# Design review: an antibody Fv against a stress-response A/B barrel protein

The binder covers a patch of helix, strand and loops on a bacterial stress-response A/B barrel domain-containing protein. Arginine, lysine, histidine and aspartate side chains lie here beside nonpolar ones.

Target sequence: MIRHIVMFSAKTPADLAAVRDGLAILGGIPHARRFEVGTNTKRDALSSDVDLIVYAEFDDEAALAAYKADPLYAESIARVRHLRDLRVVADYVVEDAVIADRRG

Starting Fv: VH: EVQLVESGGGLVQPGGSLRLSCAASGFTIRLRLMNWVRQAPGKGLEWVGQIQNIQEGGTTHYAESVKGRFTISRDDSKNSLYLQMNSLKTEDTAVYYCARGGSDENSVMYYWGQGTTVTVSS VL: DIVMTQTPLSLSVTPGQPASISCKSSQSLLNSKGYTLLNWVLQKPGQSPQRLIYEVSYRDSGVPDRFSGSGSGTDFTLKISRVEAEDVGVYYCMQTLEYLTFGQGTKLEIK

In silico complex, binder last:
Amino acid sequence: MIRHIVMFSAKTPADLAAVRDGLAILGGIPHARRFEVGTNTKRDALSSDVDLIVYAEFDDEAALAAYKADPLYAESIARVRHLRDLRVVADYVVEDAVIADRRG
Amino acid sequence: EVQLVESGGGLVQPGGSLRLSCAASGFTIRLRLMNWVRQAPGKGLEWVGQIQNIQEGGTTHYAESVKGRFTISRDDSKNSLYLQMNSLKTEDTAVYYCARGGSDENSVMYYWGQGTTVTVSS
Amino acid sequence: DIVMTQTPLSLSVTPGQPASISCKSSQSLLNSKGYTLLNWVLQKPGQSPQRLIYEVSYRDSGVPDRFSGSGSGTDFTLKISRVEAEDVGVYYCMQTLEYLTFGQGTKLEIK
């Protein structure tokens, strides 16, 4: 399983809602097991640069590739690219991750 | 709001040194390439140099006219950019601006500071 | 090094009339993502530079629609459809493909 994490900022504060809405259309793409657009709470002292987070889970690389190939992916880019500033992407394979689970 | 505020300009004799500062607010410079640009009186804009963010290697690049005399540095913990100017010449007289490089093509040089004036004369 | 050449270097325009500024780069400004990294910057009298247009034709927020950019490859143009008094200043083309290079600037004046 692949976890796909993308951090965004709006170019100006007035652009924030449009960036969020443009990212939200990615949720219509069927290849992700889970999809979220989160608003950064900005409580952490190191948080000031990030406004929005896209979090998605994929079964494998093929599903991630299909997600990026979907027409809604290109449409999201078209809506968001000129309104956002920061875009930082990280992917990791869950099976290779160091995990600490708590029994509850 | 994003702001860049330059300081440290002044009058200096040829051969002297001066250090400029650029204080950033409304964003952190940690993930940003940062630029210095100058403008001599009555002249056009001239790029001075840049410093890459530390994650991308923190490398600096300079215009040929200042190479070997000017050094760009950053202090991400103070959210500040610096320009150390040594062996100053009269042709270095200019207003010096800091400007934010983009994390993407659409934001490169969108934000500029107000500038600080350096005068090199006897 | 990428050299940017602007013409004309000075332009005197009657208010309400159009203005056109040309910029030529010494090489293509197309990057590997397919974007052409040509920008237009305005410096109004006594002010810091402000970016007007990026990627040839995209206006920044707050830039009036009377400003339009066009071009491809190495030849680029900034047009102002109807010049207003507030448009006075020096206009620079700026490439951001390989470090930064500015054109010489075009001073726009009202006559």

All structures and binding outcomes here are computed predictions, not measurements. Numbering is sequential along each chain. Each trial is compared with the parent sequence, the best design so far.

## CDR-H1 and the light-chain tyrosines

Heavy-chain R to Q at position 30 produces essentially unaltered predicted binding. Neither side chain steadily touches the target, and losing a backbone hydrogen bond from heavy-chain T28 to target D49 appears to cost little. The parent sequence stays.

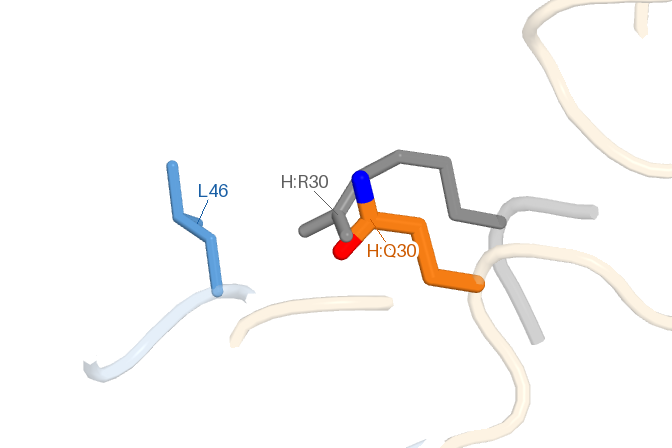
Heavy-chain R to Q at position 30, with the old side chain gray, the new one orange and target L46 blue. Dashes in these pictures mark polar contacts in a single prediction; the description keeps to bonds found in a majority of the models.

Light-chain Y to N at framework position 54 is expected to leave the binder about as able to bind. Tyrosine rests against target H82 and hydrogen-bonds to it, whereas asparagine only grazes target K11 and H82. New contacts, including a salt bridge from heavy-chain D104 to target R81, may compensate. Tyrosine is retained.

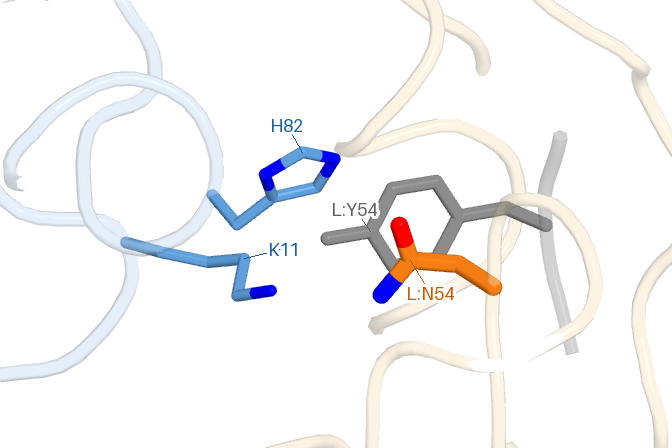
Light-chain Y to N at position 54, with target K11 and H82.

For light-chain Y to T at position 35, in CDR-L1, the predicted effect is roughly neutral. Tyrosine lies along target R81 and hydrogen-bonds to it; threonine hardly reaches it. Heavy-chain N106 and S107 also lose contacts, so the contacts do not explain this tolerance. The mutation is not kept.

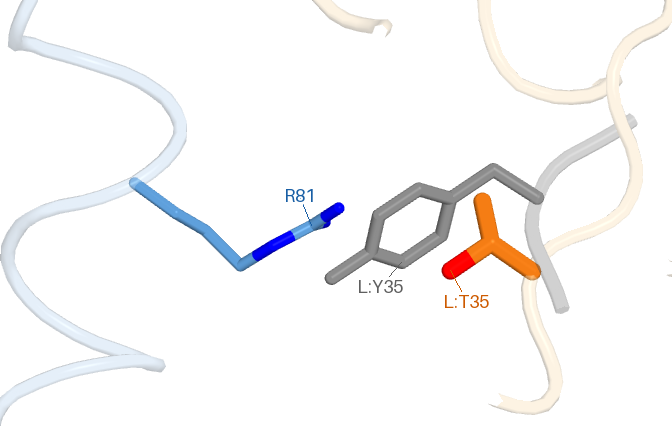
Light-chain Y to T at position 35, with target R81.

## Around target K11, R81 and R84

Heavy-chain D to W at position 104, in CDR-H3, with light-chain Y to D at position 35, produces far weaker predicted binding. In the parent sequence, the aspartate forms a salt bridge with target R84 and the tyrosine holds target R81. The variant cannot be placed reliably. Trading a charge pair for a bulky ring may hurt, but neither mutation is tested alone. Both are dropped.

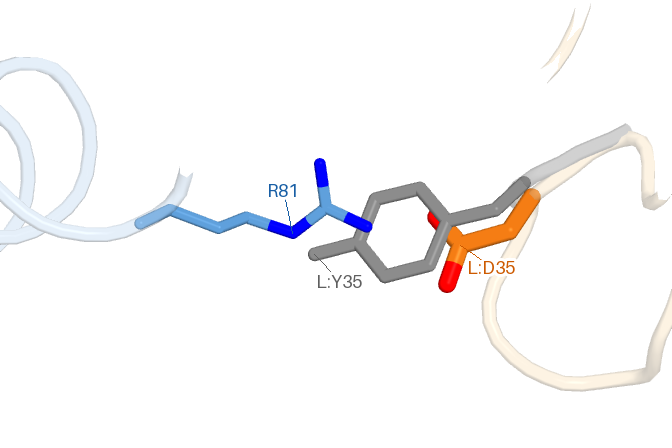
Light-chain Y to D at position 35, laid onto the parent pose, with target R81.

Heavy-chain N to S at position 106, in CDR-H3, is predicted to leave binding much as it was. Serine keeps the backbone hydrogen bond to target K11 but loses asparagine's bonds to the backbone of target R81 and R84, suggesting these are dispensable in this pose. Asparagine stays.

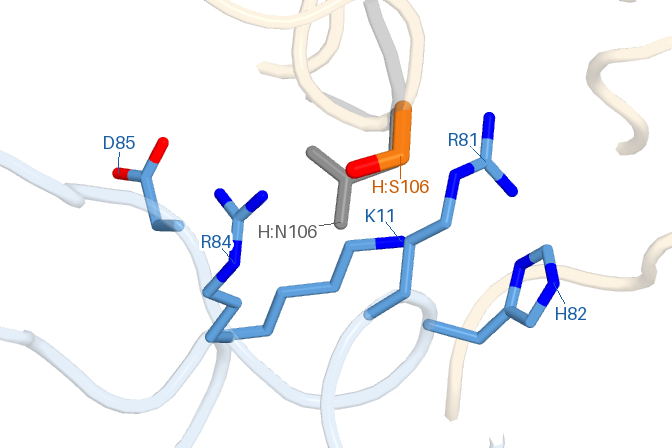
Heavy-chain N to S at position 106, with target K11, R81 and R84.

For light-chain E to Y at position 55, in CDR-L2, the computed effect is strongly unfavorable. Glutamate forms a salt bridge with target R81, which neutral tyrosine cannot replace. Lost charge or added bulk could be responsible, though the variant has no dependable pose to inspect. Glutamate stays.

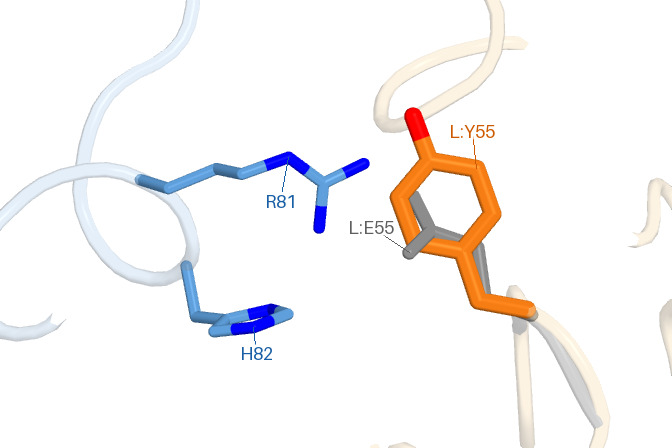
Light-chain E to Y at position 55, laid onto the parent pose, with target R81 and H82.

Heavy-chain Y to V at position 111, in CDR-H3, with light-chain Y to R at position 54, yields much weaker modeled binding. The original tyrosines hydrogen-bond to the target's K11 backbone and to its H82, respectively; the variant's placement is uncertain. Arginine may be repelled by this basic patch, although the valine could also be responsible. Neither is kept.

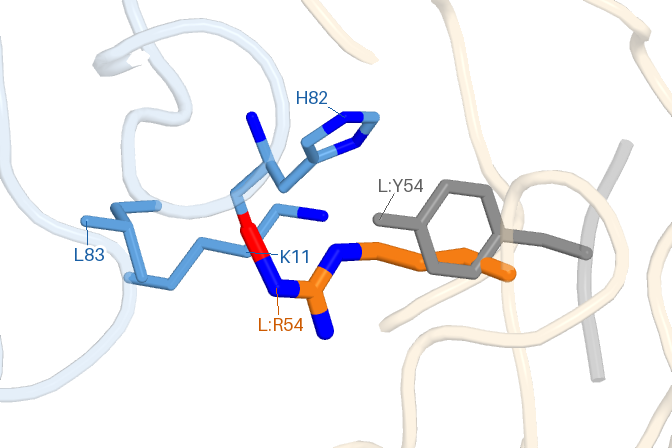
Light-chain Y to R at position 54, with target K11, H82 and L83.

Heavy-chain M to E at position 109, in CDR-H3, is expected to leave the binder far better able to bind. Methionine makes no lasting contact, while glutamate sits against target K11 and D85 and forms a salt bridge with the lysine. The pose shifts: heavy-chain L31 and Q55 reach target V88, Q55 bonds to the backbone of target V89, and some CDR-H3 hydrogen bonds disappear. The charge pair probably helps, as may the new fit. This variant becomes the parent sequence.

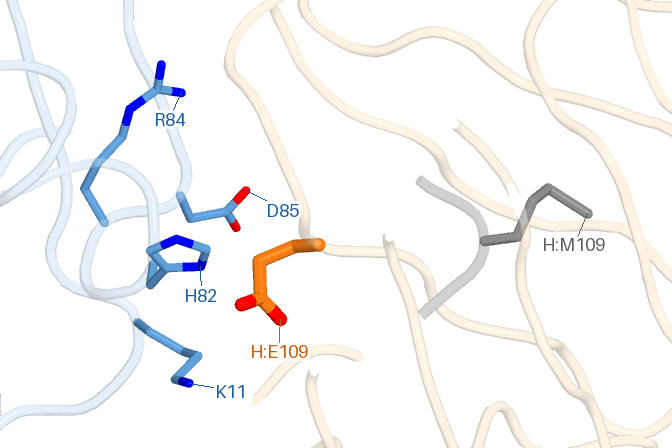
Heavy-chain M to E at position 109, with the old binder laid onto the new pose beside target K11, H82, R84 and D85.

## The target's D85–V89 strand and H82 loop

For heavy-chain S to T at position 103, in CDR-H3, with light-chain Y to L at position 58, in CDR-L2, the predicted effect is strongly unfavorable. Threonine preserves serine's hydrogen bond to the target R87 backbone and touches target L86. Leucine gives up most of tyrosine's contact with target H82, and heavy-chain Q55 releases the strand. Lost aromatic packing or threonine's extra branch could be the cause. Both mutations are dropped.

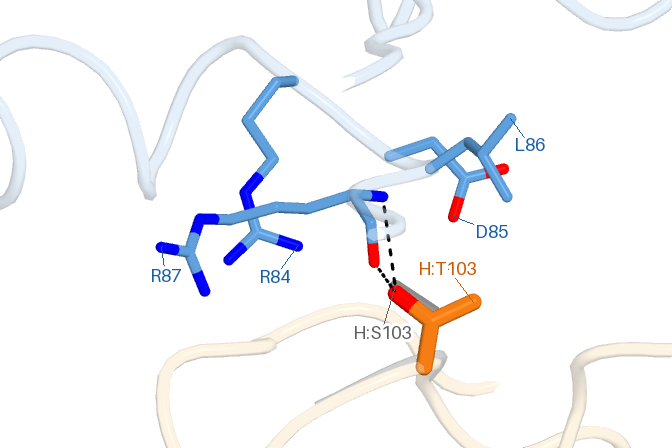
Heavy-chain S to T at position 103, with target R84, D85, L86 and R87.

Heavy-chain L to F at position 31, in CDR-H1, with heavy-chain N to D at position 106, produces tighter predicted binding. Phenylalanine covers target L86 and V88 as leucine does, with a larger nonpolar side chain. Aspartate keeps asparagine's contacts with target I77 and R81 and adds a salt bridge to target R87, which heavy-chain D104 now also pairs with. Either mutation could supply the gain, and both are carried forward.

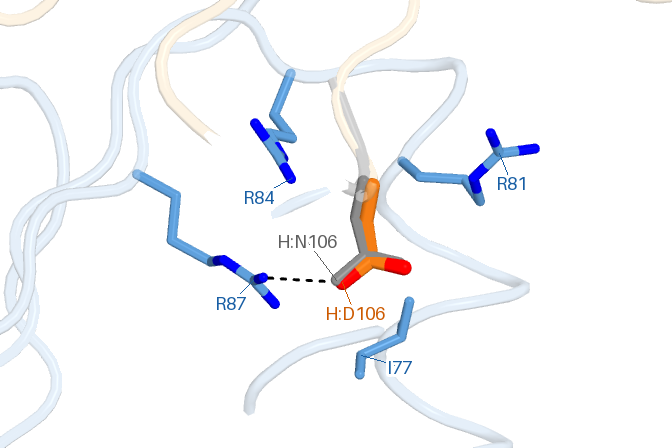
Heavy-chain N to D at position 106, with target I77, R81, R84 and R87.

Light-chain Y to T at position 54 is expected to leave the binder less able to bind. Threonine loses tyrosine's packing and hydrogen bond with target H82. Heavy-chain E109 picks up a bond to that histidine, but CDR-H3 sheds contacts with target R84 and R87. Since asparagine is tolerated in the starting design, the ring's value may depend on the pose or the replacement. Tyrosine stays.

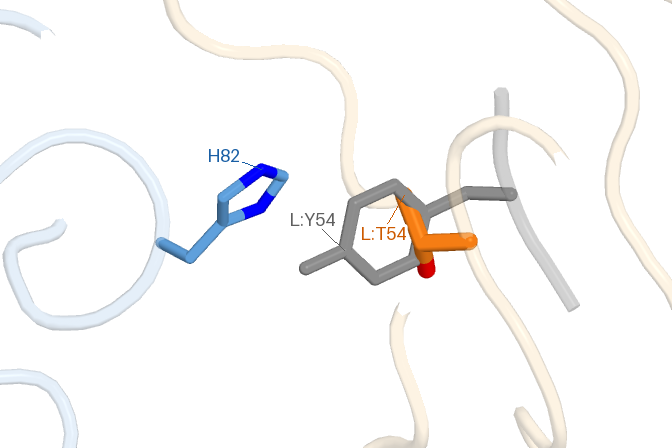
Light-chain Y to T at position 54, with target H82.

For heavy-chain R to Y at position 32, in CDR-H1, the modeled effect is favorable. Arginine forms a salt bridge with target D85 and touches target L86; tyrosine lies against both. Heavy-chain R100 also pairs with that aspartate, so a ring may be more useful here than another positive charge. The mutation joins the parent sequence.

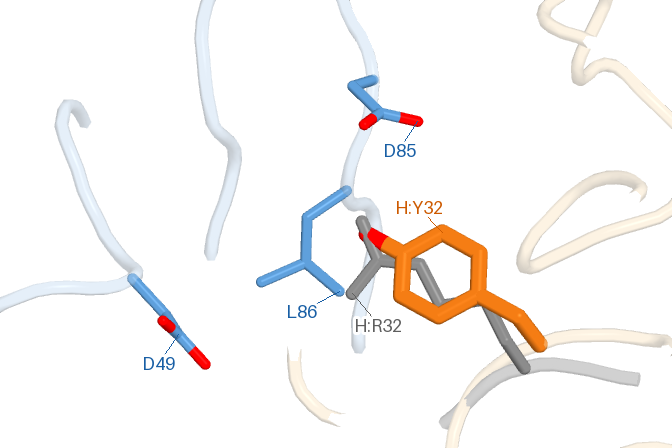
Heavy-chain R to Y at position 32, with target D49, D85 and L86.

## Along CDR-H3

Heavy-chain D to I at position 106 produces far weaker predicted binding. Isoleucine preserves the contacts with target I77 and R81 but loses the salt bridge to target R87, and light-chain hydrogen bonds to target R81 and K11 also go. The charge therefore seems important in this pose, and aspartate stays.

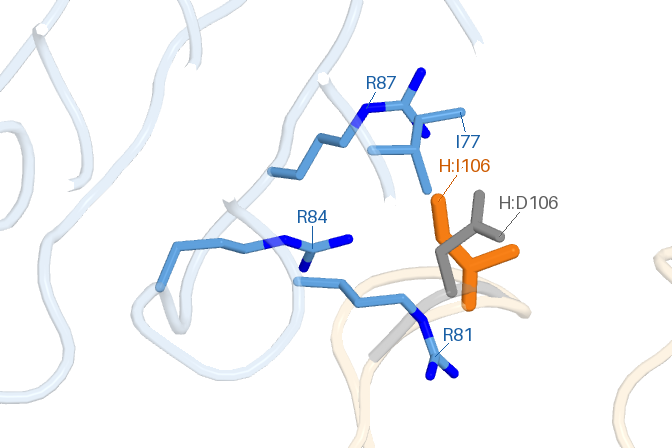
Heavy-chain D to I at position 106, with target I77, R81, R84 and R87.

Heavy-chain S to R at position 103, with light-chain Y to K at position 54, is predicted to leave the binder much less able to bind. Serine fits against target L86 and bonds to the target R87 backbone, while tyrosine holds target H82. No trustworthy pose emerges for the variant. Long, positive side chains plausibly suit this basic surface poorly, though their effects cannot be separated. Neither is kept.

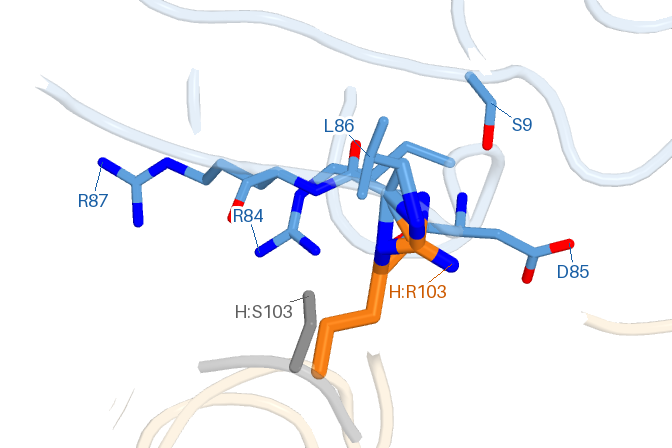
Heavy-chain S to R at position 103, with target R84, D85, L86 and R87.

For heavy-chain Y to E at position 110, the computed effect is about neutral. Neither residue consistently meets the target, suggesting that added negative charge needs a partner within reach. The parent sequence stands.

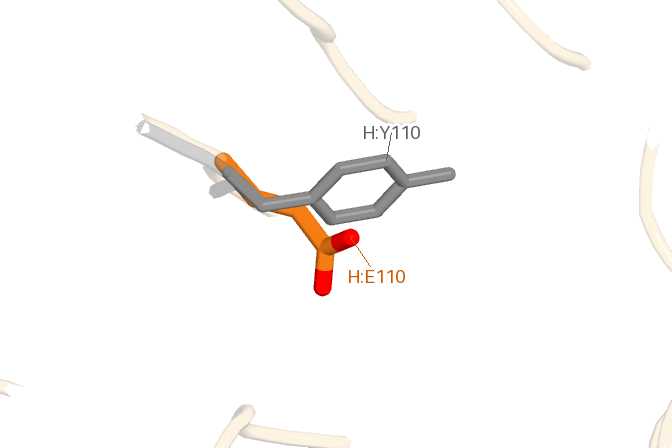
Heavy-chain Y to E at position 110, with no target residue close enough to draw.

## The whole interface

The best design carries heavy-chain F31, Y32, D106 and E109. It is predicted to bind far better than the starting Fv, with moderate confidence in the modeled interface.

Final Fv: VH: EVQLVESGGGLVQPGGSLRLSCAASGFTIRFYLMNWVRQAPGKGLEWVGQIQNIQEGGTTHYAESVKGRFTISRDDSKNSLYLQMNSLKTEDTAVYYCARGGSDEDSVEYYWGQGTTVTVSS VL: DIVMTQTPLSLSVTPGQPASISCKSSQSLLNSKGYTLLNWVLQKPGQSPQRLIYEVSYRDSGVPDRFSGSGSGTDFTLKISRVEAEDVGVYYCMQTLEYLTFGQGTKLEIK

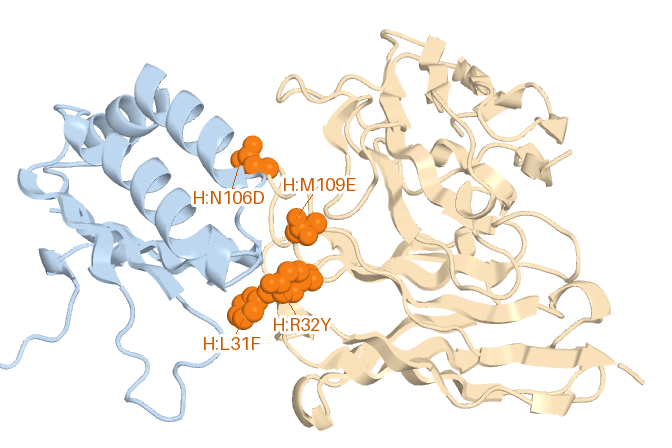
The final complex, with the target pale blue, the binder pale orange and side chains that differ from the start as orange spheres.

The predictions favor acidic side chains facing the target's basic ones: heavy-chain E109 at K11, heavy-chain D104 at R84, heavy-chain D106 at R87 and light-chain E55 at R81. They also favor aromatic packing, with heavy-chain F31 and Y32 over the target strand and light-chain Y54 and Y58 around target H82, alongside a small polar residue at heavy-chain position 103. Support for heavy-chain F31, S103 and D104 and light-chain Y58 rests on contacts and paired mutations only.

The predictions argue against replacing the salt-bridging acids with bulky neutral residues and, more tentatively, against positive charge at heavy-chain position 103 or light-chain position 54.